Interviewer: The target is a thioredoxin domain-containing protein from Bacteria candidate phyla, and the binder is an antibody Fv that covers one helix and the loops beside it. These are the sequences we start from.
Target: MLLFFYGEECPHCHRMMPLLDRLEAEHSVKFQRLETWHNAENARKLKEYDPGGEKCGGVPFFFNINTQAFVCGEVAYEDLLPLIGDAEEADA
Starting VH and VL: VH: QVQLVQSGAEVKKPGASVKVSCKASGYTFTDHMINWVRQAPGQGLEWMGWIWPKSGVTNYAQKVQGRVTMTADTSTSTAYMDLRSLRSDDTAVYYCARDLIDDDTTSLAALDVWGQGTTVTVSS VL: DIVMTQTPLSLSVTPGQPASISCKSSQSLSDFNGKNYLYWYLQKPGQPPQLLIYEASNRASGVPDRFSGSGSGTDFTLKISRVEAEDVGIYYCMQDIQPPYTFGQGTKVEIK

Folding the sequences together gives this model.
């Protein structure tokens, strides 16, 4: 399962959304997108997967529950590919 | 040929409002934020805010919070900046600019592009 | 607000000579990946600003290789290896690590 934690007013999160849309389309994967700045349940979920901020300490935060792979912040398209490598191979 | 074309110059009195348009072409309008930046005569650049056209989400500089509304019409690929309760220190050139997106191998092609500017003069 | 301080504020250069502009920020512009949210713009007389350098050191498309950016964290430099007449204008650094996005005061570059 692939997660994307974001904030509604977070400019770095919005810059990543077109890249995430492209990743989903090109590799036939789907991220659950979880807004954390106005949704307390999703904010708790963020803390669950990033306890003490040890991984990213904020948003944007991309996470693969199955592999524990993660990506923090504003990155290039290629930097997202490791998130889906094992999932894409499993679908093949 | 990414291009942002802005509406023409405006002369306003204090207390009035102005609405500047910014028409985008040559790229996917909904994939990029539009920033608004102003420049008073002989002064530097001042960021006013941004809008995410796909959702209409905005972020405004505190100095103009409460007096500005930024909107986007995705059907015409046009962004708008409406500034109300104008004062003489709002006299400036107003620019729209597309936000740079860090992309894979073609990130340089998604250049930060500026409109030509719209002069707004506020005088009593 | 992040304060961006440029030095010098004015620079008069003999054609063909190098120029160097400093930009210092009141806070780090680096994220946890080491990405620097620092940009350089040139505003030529009577024109809107144009992007020269993004992410501290990457030249935008069409920008001549005589322009180079360097630095990280809070200290950044724009260098022009050989100034040409077309390089006249006001240079601005800008940060977008967090709103409000802020610019340096500008450095006016002239040919003497």
């Amino acid at each position: 399962m692939l997660l994307f934690f974001y904030g509604e007013e977070c400019p770095h999160c919005h810059r990543m959304m077109p890249l995430l849309d492209r990743l989903e389309a090109e590799h036939s994967v789907k991220f659950q997108r979880l807004e954390t700045w106005h949704n307390a349940e999703n904010a708790r979920k963020l803390k669950e997967y990033d306890p003490g901020g040890e991984k990213c300490g904020g948003v944007p935060f991309f996470f693969n529950i199955n592999t524990q792979a993660f990506v923090c912040g504003e990155v290039a398209y290629e930097d997202l590919l490791p998130l889906i490598g094992d999932a894409e191979e499993a679908d093949a | 040929q990414v291009q942002l074309v802005q509406s023409g110059a405006e002369v306003k009195k204090p207390g009035a409002s102005v609405k500047v348009s910014c028409k985008a072409s040559g790229y996917t309008f909904t994939d990029h934020m539009i920033n608004w930046v102003r420049q008073a005569p002989g002064q530097g650049l001042e960021w006013m805010g941004w809008i995410w056209p796909k959702s209409g989400v905005t972020n405004y500089a505190q100095k103009v919070q409460g007096r500005v509304t930024m909107t986007a019409d995705t059907s015409t690929s046009t962004a708008y900046m409406d500034l109300r309760s104008l004062r003489s220190d709002d006299t400036a050139v107003y620019y729209c600019a597309r936000d740079l997106i860090d992309d894979d191998t073609t990130s340089l092609a998604a250049l930060d592009v500026w409109g030509q500017g719209t002069t707004v003069t506020v005088s009593s | 607000d992040i304060v961006m301080t440029q030095t010098p504020l004015s620079l008069s250069v003999t054609p063909g000579q190098p120029a160097s502009i400093s930009c210092k920020s009141s806070q780090s512009l680096s994220d946890f990946n080491g990405k620097n949210y620092l940009y350089w713009y040139l505003q030529k007389p009577g024109q809107p600003p144009q992007l020269l350098i993004y992410e501290a050191s990457n030249r935008a498309s069409g920008v001549p290789d005589r322009f180079s950016g360097s630095g990280s964290g809070t200290d950044f430099t724009l260098k022009i290896s050989r100034v040409e007449a077309e390089d006249v204008g006001i240079y601005y650094c800008m940060q977008d690590i967090q709103p409000p996005y802020t610019f340096g005061q500008g450095t006016k570059v002239e040919i003497k």
What does that surface look like to an antibody?

Designer: It is a mixed surface. Thioredoxin folds typically carry a redox-active CXXC motif, here C10 to C13, and the covered helix runs on from it through target H14, R15, P18 and R22. Around it lie acidic loop residues, E8 and E9 on one side and E74 on the other, with C72 on a nearby strand. Numbering simply runs along each chain.

In the starting model, VH W50, W52 and M33 cover target P11, H14 and their neighbors. VH D99 and VL D96 both form salt bridges with target R15, and VL K35 forms one with target E74. The side chain of VL N33 hydrogen-bonds to the backbone of target C72, while VL I97 uses its own backbone to reach target H12. All of this, binding effects included, comes from a structure prediction model's view of the interface; nothing here is measured.

Interviewer: Start with VH L108P, in CDR-H3. Does this mutant lose or gain affinity relative to the baseline?

Designer: It gains affinity, by prediction, and it becomes the baseline. L108 has no steady contact with the target. P108 rests against target R15, M16 and E74, and VL F32 also picks up a contact with target C56. Proline is more rigid than leucine, so my inference is that it helps hold this part of the loop in a shape that suits the helix.

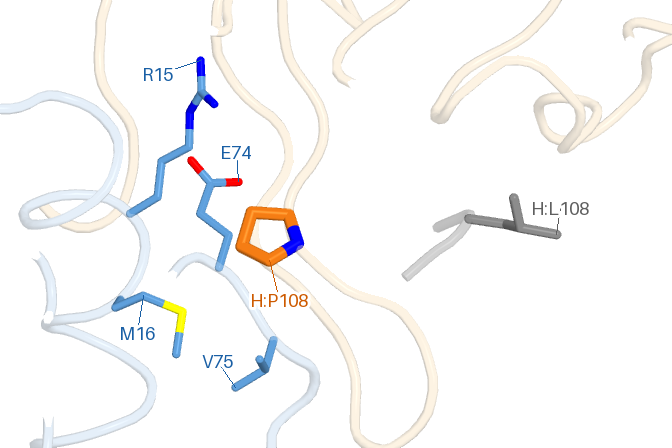
VH L108P, with the old binder laid onto the new pose: old side chain gray, new one orange, and target R15, M16, E74 and V75 blue. Here and below, any dashes link polar atoms that lie close in one sampled model; the discussion ignores those that don't recur across predictions.

Interviewer: Next is a double mutant, VH V57I + VL D96S, with one change in CDR-H2 and one in CDR-L3. I only have budget for variants that improve binding. Does it qualify?

Designer: It doesn't; predicted binding goes down, and by a lot, so the baseline stays. V57 lies against target E8 and E9, and I57 keeps only E8. D96 forms a salt bridge with target R15 and a backbone hydrogen bond to target H12, whereas S96 merely grazes H12. Two more salt bridges vanish, VH D104 to target R22 and VL K35 to target E74. Serine has no charge to offer R15, which probably hurts, but the pair doesn't show how much each change costs.

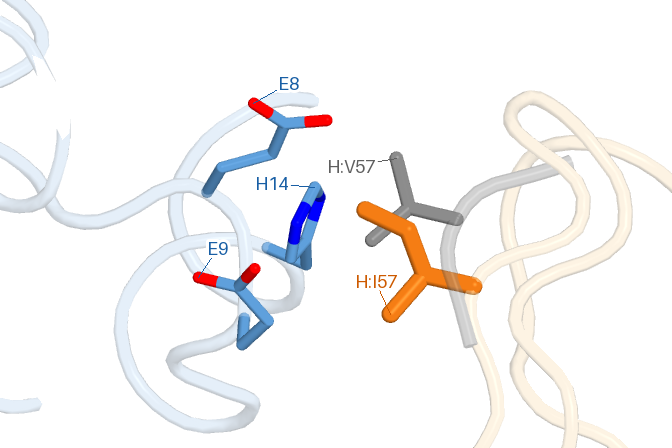
VH V57I beside target E8, E9 and H14.

Interviewer: VL P99E, also in CDR-L3. Does binding to the target get worse or better?

Designer: Worse, most likely, and the predicted drop is large. The baseline stays. P99 sits against target P11, a small nonpolar contact, and E99 only just reaches it. An acid is a poorer partner for a proline, but losing one modest contact doesn't account for a fall this big. The contacts leave most of it unexplained.

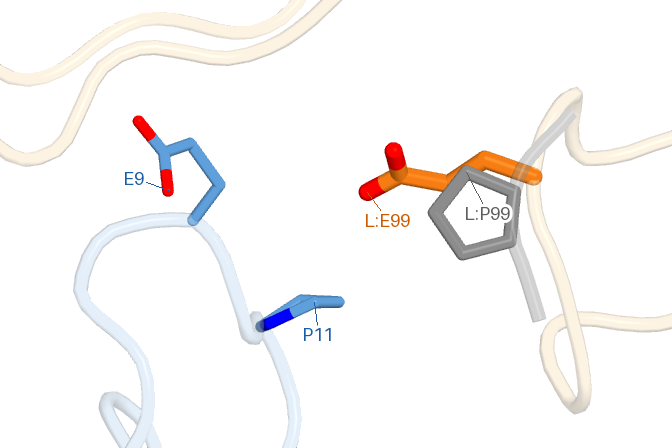
VL P99E beside target E9 and P11.

Interviewer: Hypothetically, would VH D31E + A110S make this binder worse at binding the target or better? That is one change in CDR-H1 and one in CDR-H3.

Designer: Better, according to the prediction, and the double mutant is the new baseline. At position 31 little happens: aspartate and glutamate are both acids, and both touch target P18. At 110, alanine makes only slight contact with target R15, while serine hydrogen-bonds to it. VH D99 now also lies against R15, though VL Y101 gives up its own hydrogen bond there. The added polar group at 110 is a plausible source of the gain, but with two changes made together that remains a guess.

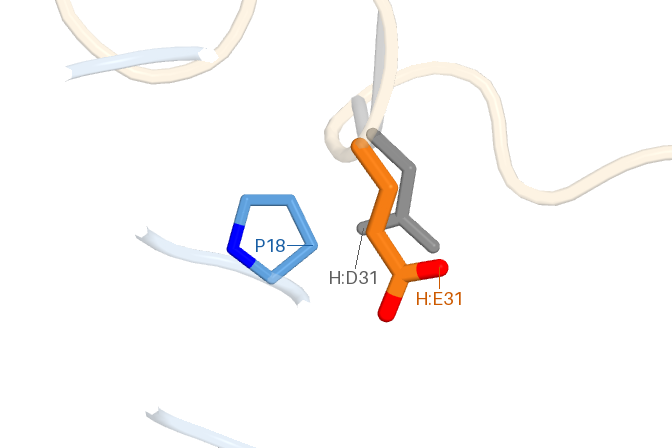
VH D31E beside target P18.

Interviewer: Stay at that serine. Is VH S110W likely to gain or lose affinity for the target?

Designer: Likely to lose affinity, and heavily, in the model's estimate. The baseline is unchanged. S110 hydrogen-bonds to target R15. W110 can't be placed with any confidence, so no contact can be credited to it. The likely reason is size: a large aromatic ring replaces one of the smallest side chains at a spot close to the target.

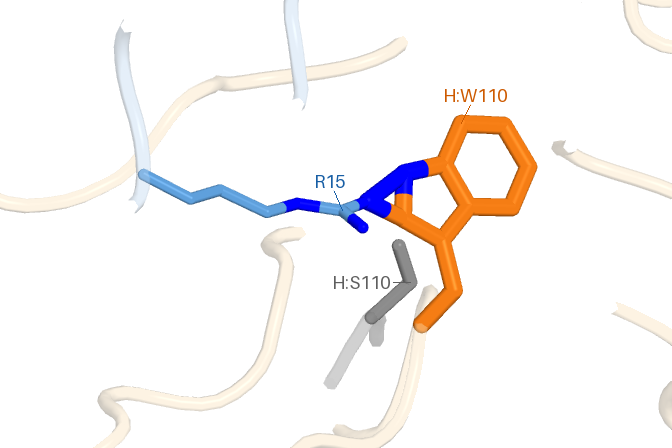
VH S110W beside target R15.

Interviewer: What about putting leucine back with VH P108L, now that positions 31 and 110 have changed? Does it lose or gain affinity relative to the baseline?

Designer: It loses affinity, with a large predicted drop, so proline stays in the baseline. P108 touches target R15, M16 and L19. L108 still touches R15 and adds E74, so the leucine isn't short of contacts. What disappears is nearby: VH D104 loses its salt bridge with target R22 and its backbone hydrogen bonds with target Y77 and E78. That fits the idea that proline's stiffness helps the loop as a whole, though it is still an inference.

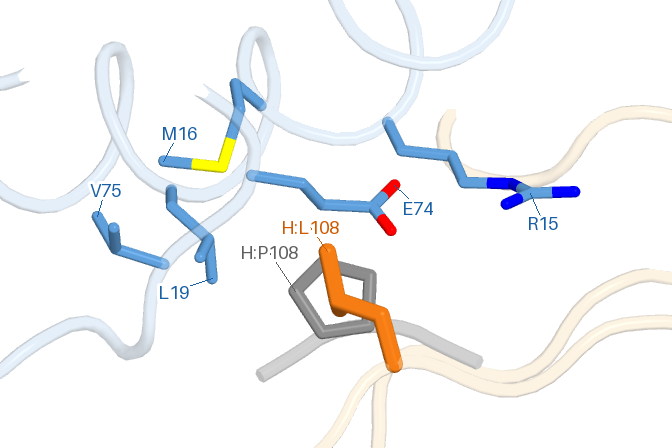
VH P108L beside target R15, M16, L19, E74 and V75.

Interviewer: VH E31D reverses the other recent change on its own. With budget only for improvements, does it qualify?

Designer: It doesn't; predicted binding is flat, and the baseline keeps E31. Both side chains touch target P18. D31 also comes near target D21, another acid, which is mildly unfavorable on paper. The two residues share the same charge and differ slightly in length, so near equivalence makes sense. It also suggests that the earlier gain from D31E + A110S owes more to the serine.

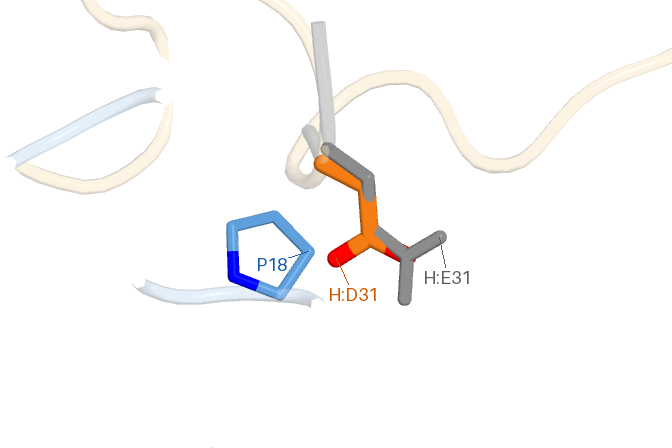
VH E31D beside target P18.

Interviewer: Back to 110 with a charged residue, VH S110R. Does binding get worse or better?

Designer: Worse, most likely, and by a wide predicted margin. The baseline stays. S110 hydrogen-bonds to target R15, whereas R110 places a second positive charge beside it. The arginine does find a salt bridge with target E74, and VH D103 gains one with target R22. Against that, VH W52 loses its hydrogen bond to target H14, and E31 and V57 lose contacts with P18 and E9. Bulk and like charge near R15 are the probable problem, and the new salt bridges don't make up for it.

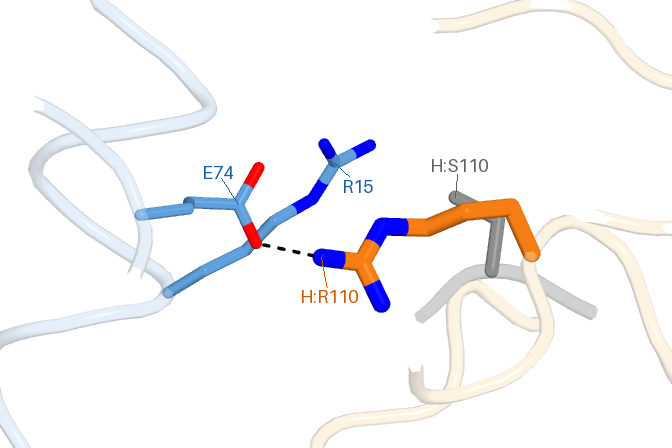
VH S110R beside target R15 and E74.

Interviewer: VH L100G, earlier in the same CDR-H3 loop. Hypothetically, does it make the binder worse or better?

Designer: Better, as predicted, and G100 joins the baseline. Neither L100 nor G100 has a steady contact with the target, so any effect must be indirect. Around it, VH M33 gains target H14 and W52 gains target M17. VH E31 drifts from P18 toward the like-charged D21, and D104 loses its bonds to R22 and Y77. That is a mixed tally, and it doesn't explain the gain. Glycine is smaller and more flexible than leucine, so perhaps the loop settles more easily.

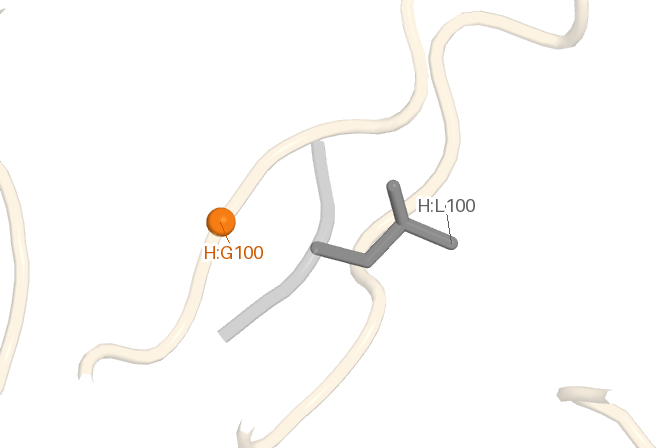
VH L100G, at a position with no target residue close enough to draw.

Interviewer: VL D96G, with nothing else altered. Is it likely to gain or lose affinity?

Designer: Likely to lose affinity, with a large drop expected. The baseline keeps D96. That aspartate lies against target R15 and forms a salt bridge with it. Glycine has no side chain, so it can't replace either contact, and the model doesn't place G96 reliably. Losing the negative charge opposite R15 is the likely reason, and here no second change clouds the picture.

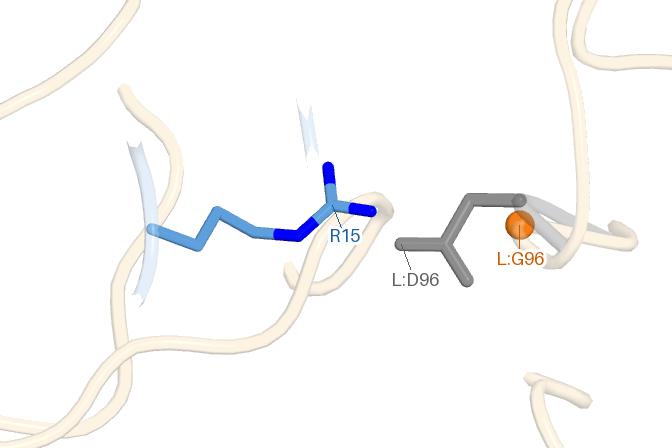
VL D96G, laid onto the earlier design's pose, beside target R15.

Interviewer: VL P99S puts a small polar residue at 99. Does it lose or gain affinity relative to the baseline?

Designer: Neither gain nor loss is predicted, and the baseline stays as it is. P99 has only a slight contact with target P11 in this baseline, and S99 has no steady one. VH S110 also loses its hydrogen bond to target R15, yet the prediction holds level. With so little contact at 99 to begin with, there is probably little to lose.

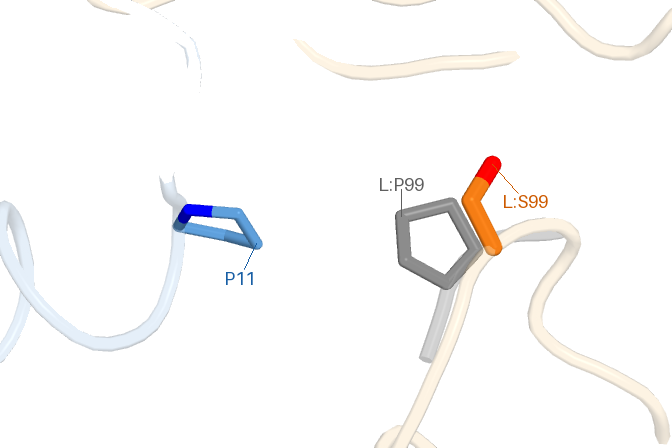
VL P99S beside target P11.

Interviewer: VH T106A + VL D96G pairs a CDR-H3 change with the glycine at 96. Does this one qualify as an improvement?

Designer: It doesn't; predicted binding goes down sharply, and the baseline stands. T106 touches target Y77 and shares a backbone-to-backbone hydrogen bond with it, while D96 holds its salt bridge with target R15. Neither A106 nor G96 is placed with confidence. D96G alone already brings a large predicted loss, so the missing charge probably accounts for much of this one. What T106A adds can't be told.

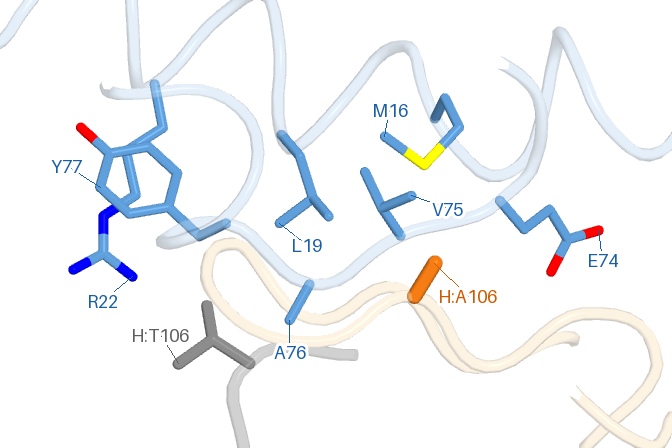
VH T106A, laid onto the earlier design's pose, beside target M16, L19, R22, E74, V75, A76 and Y77.

Interviewer: VH V57R + VL P99M puts a positive charge near target E8 and E9 and a longer nonpolar side chain near target P11. Is binding worse or better?

Designer: Worse, most likely, and far worse in the prediction, so the baseline stays. On contacts alone it looks attractive. R57 keeps V57's contacts with E8 and E9 and adds a salt bridge with E9, M99 sits more firmly against P11 than P99 does, and VH S55 gains a hydrogen bond to E8. The contacts don't explain the loss, and the two changes aren't separated. It is a useful warning that a longer contact list doesn't guarantee a better prediction.

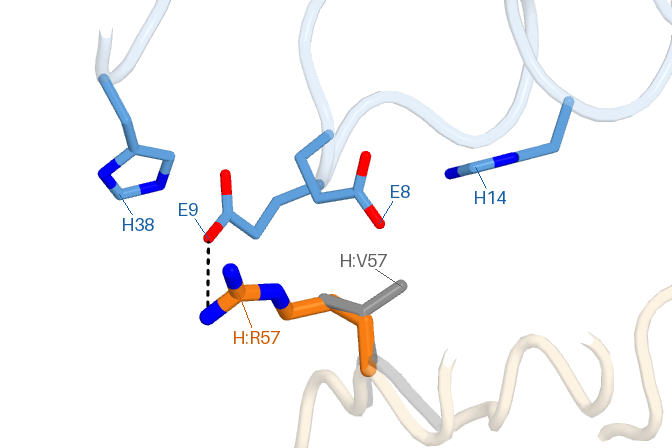
VH V57R beside target E8, E9, H14 and H38.

Interviewer: VH P108V tries a smaller branched side chain at 108. Worse or better, hypothetically?

Designer: Worse, and the predicted loss is large. P108 remains in the baseline, where it touches target R15, L19 and E74. V108 keeps only E74. Elsewhere VH K54 gains a salt bridge with target D21, and E31 and W52 touch P18, but M33 loses H14 and W52 loses M17. Valine is nonpolar like proline but lacks its ring-locked backbone, so rigidity is again the likeliest difference.

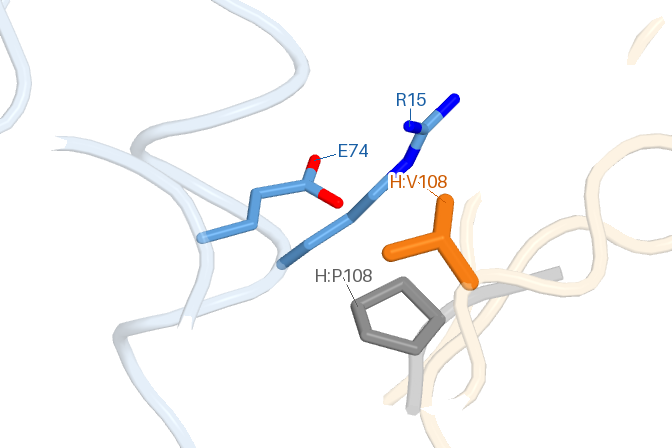
VH P108V, with the old binder laid onto the new pose, beside target R15 and E74.

Interviewer: VH P108Y + VL F32M brings an aromatic to 108 and changes CDR-L1 as well. Is it likely to gain or lose affinity?

Designer: Likely to lose affinity, a clear predicted loss though not among the largest. The baseline stays. Y108 keeps target R15 but gives up L19 and E74. On the light chain, M32 holds F32's contact with target C72 and adds C56. The loss of proline fits the pattern at 108, but the share due to F32M is unknown.

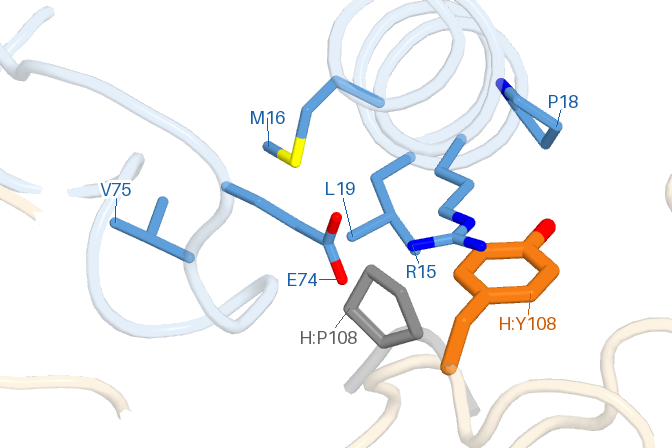
VH P108Y beside target R15, M16, P18, L19, E74 and V75.

Interviewer: VH E31D + VL P99E combines two changes already tried singly in earlier baselines. Does the mutant lose or gain affinity now?

Designer: It gains affinity, by prediction, and becomes the baseline. D31 regains contact with target P18 while staying near the like-charged D21. E99 only brushes target P11, as P99 does, and VH S110 loses its hydrogen bond to target R15. Nothing there explains the gain. Before L100G, E31D is neutral, and P99E is strongly unfavorable in a still earlier baseline. The setting seems to matter, and neither change can claim the credit.

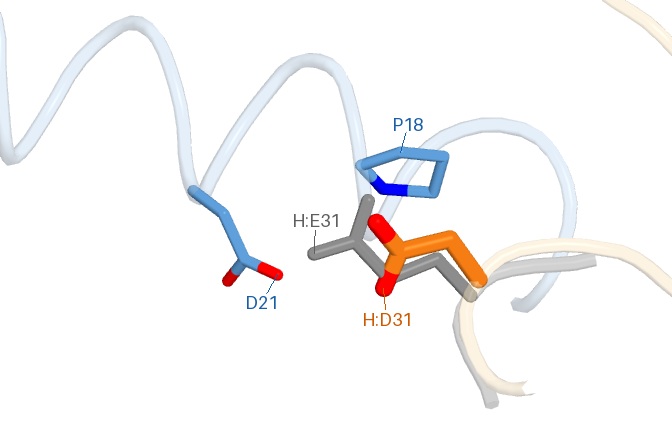
VH E31D beside target P18 and D21.

Interviewer: VH D99S + VL D96S replaces both acids that face target R15. With budget only for improvements, does it qualify?

Designer: It doesn't; predicted binding goes down, and far, so the baseline keeps both acids. D99 and D96 each form a salt bridge with R15, and neither serine is placed with confidence. Serine is polar but uncharged, so R15 probably loses both of its charged partners. How the loss divides between them isn't shown.

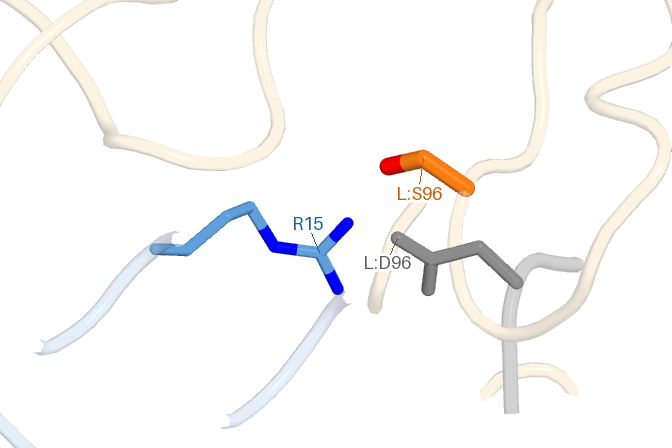
VL D96S beside target R15.

Interviewer: Which design is the overall best, then?

Designer: The one carrying VH L100G, L108P and A110S with VL P99E, and with D31 back as it began. It is predicted to bind far better than the starting design.
Final VH and VL: VH: QVQLVQSGAEVKKPGASVKVSCKASGYTFTDHMINWVRQAPGQGLEWMGWIWPKSGVTNYAQKVQGRVTMTADTSTSTAYMDLRSLRSDDTAVYYCARDGIDDDTTSPASLDVWGQGTTVTVSS VL: DIVMTQTPLSLSVTPGQPASISCKSSQSLSDFNGKNYLYWYLQKPGQPPQLLIYEASNRASGVPDRFSGSGSGTDFTLKISRVEAEDVGIYYCMQDIQEPYTFGQGTKVEIK

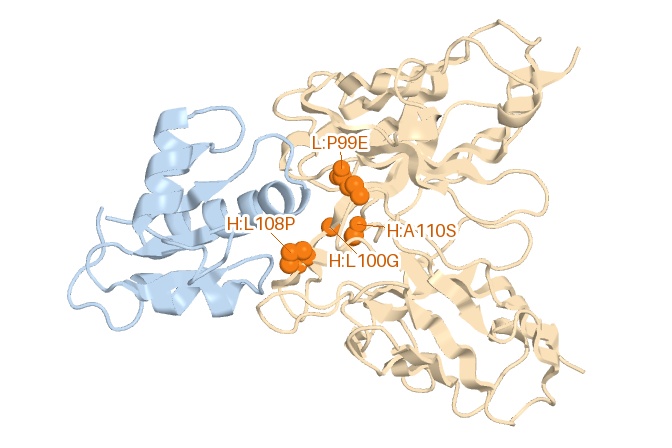
The whole final complex, with the target pale blue, the binder pale orange, and the side chains that differ from the start as orange spheres.

Interviewer: So what does this target want from a binder?

Designer: The predictions favor negative charge facing target R15. VL D96 is the clearest case: every mutant that removes it falls far, including the one where it is the only change. VH D99 probably belongs with it, but is only tested alongside D96.

In CDR-H3, they favor proline at 108, since leucine, valine and tyrosine all do worse there, the last in a double mutant. They favor a small residue at 110: serine looks good, while tryptophan and arginine do badly. Its hydrogen bond to R15 seems dispensable, because binding holds or improves when that bond is lost. Glycine suits 100, for reasons the contacts don't reveal.

VH 31 accepts either acid. VL 99 depends on its surroundings, so a result there shouldn't be carried from one baseline to another. Keeping VH V57 and T106 and VL F32 is the cautious choice, as changes there appear only in losing pairs.

The rest of the interface is untested but consistent in the models: VH M33, W50 and W52 over target P11 and H14, VL N33 on the backbone of C72, and VL K35 opposite E74. I'd keep those, avoid bulk or positive charge beside R15, and distrust any change whose only argument is an extra contact.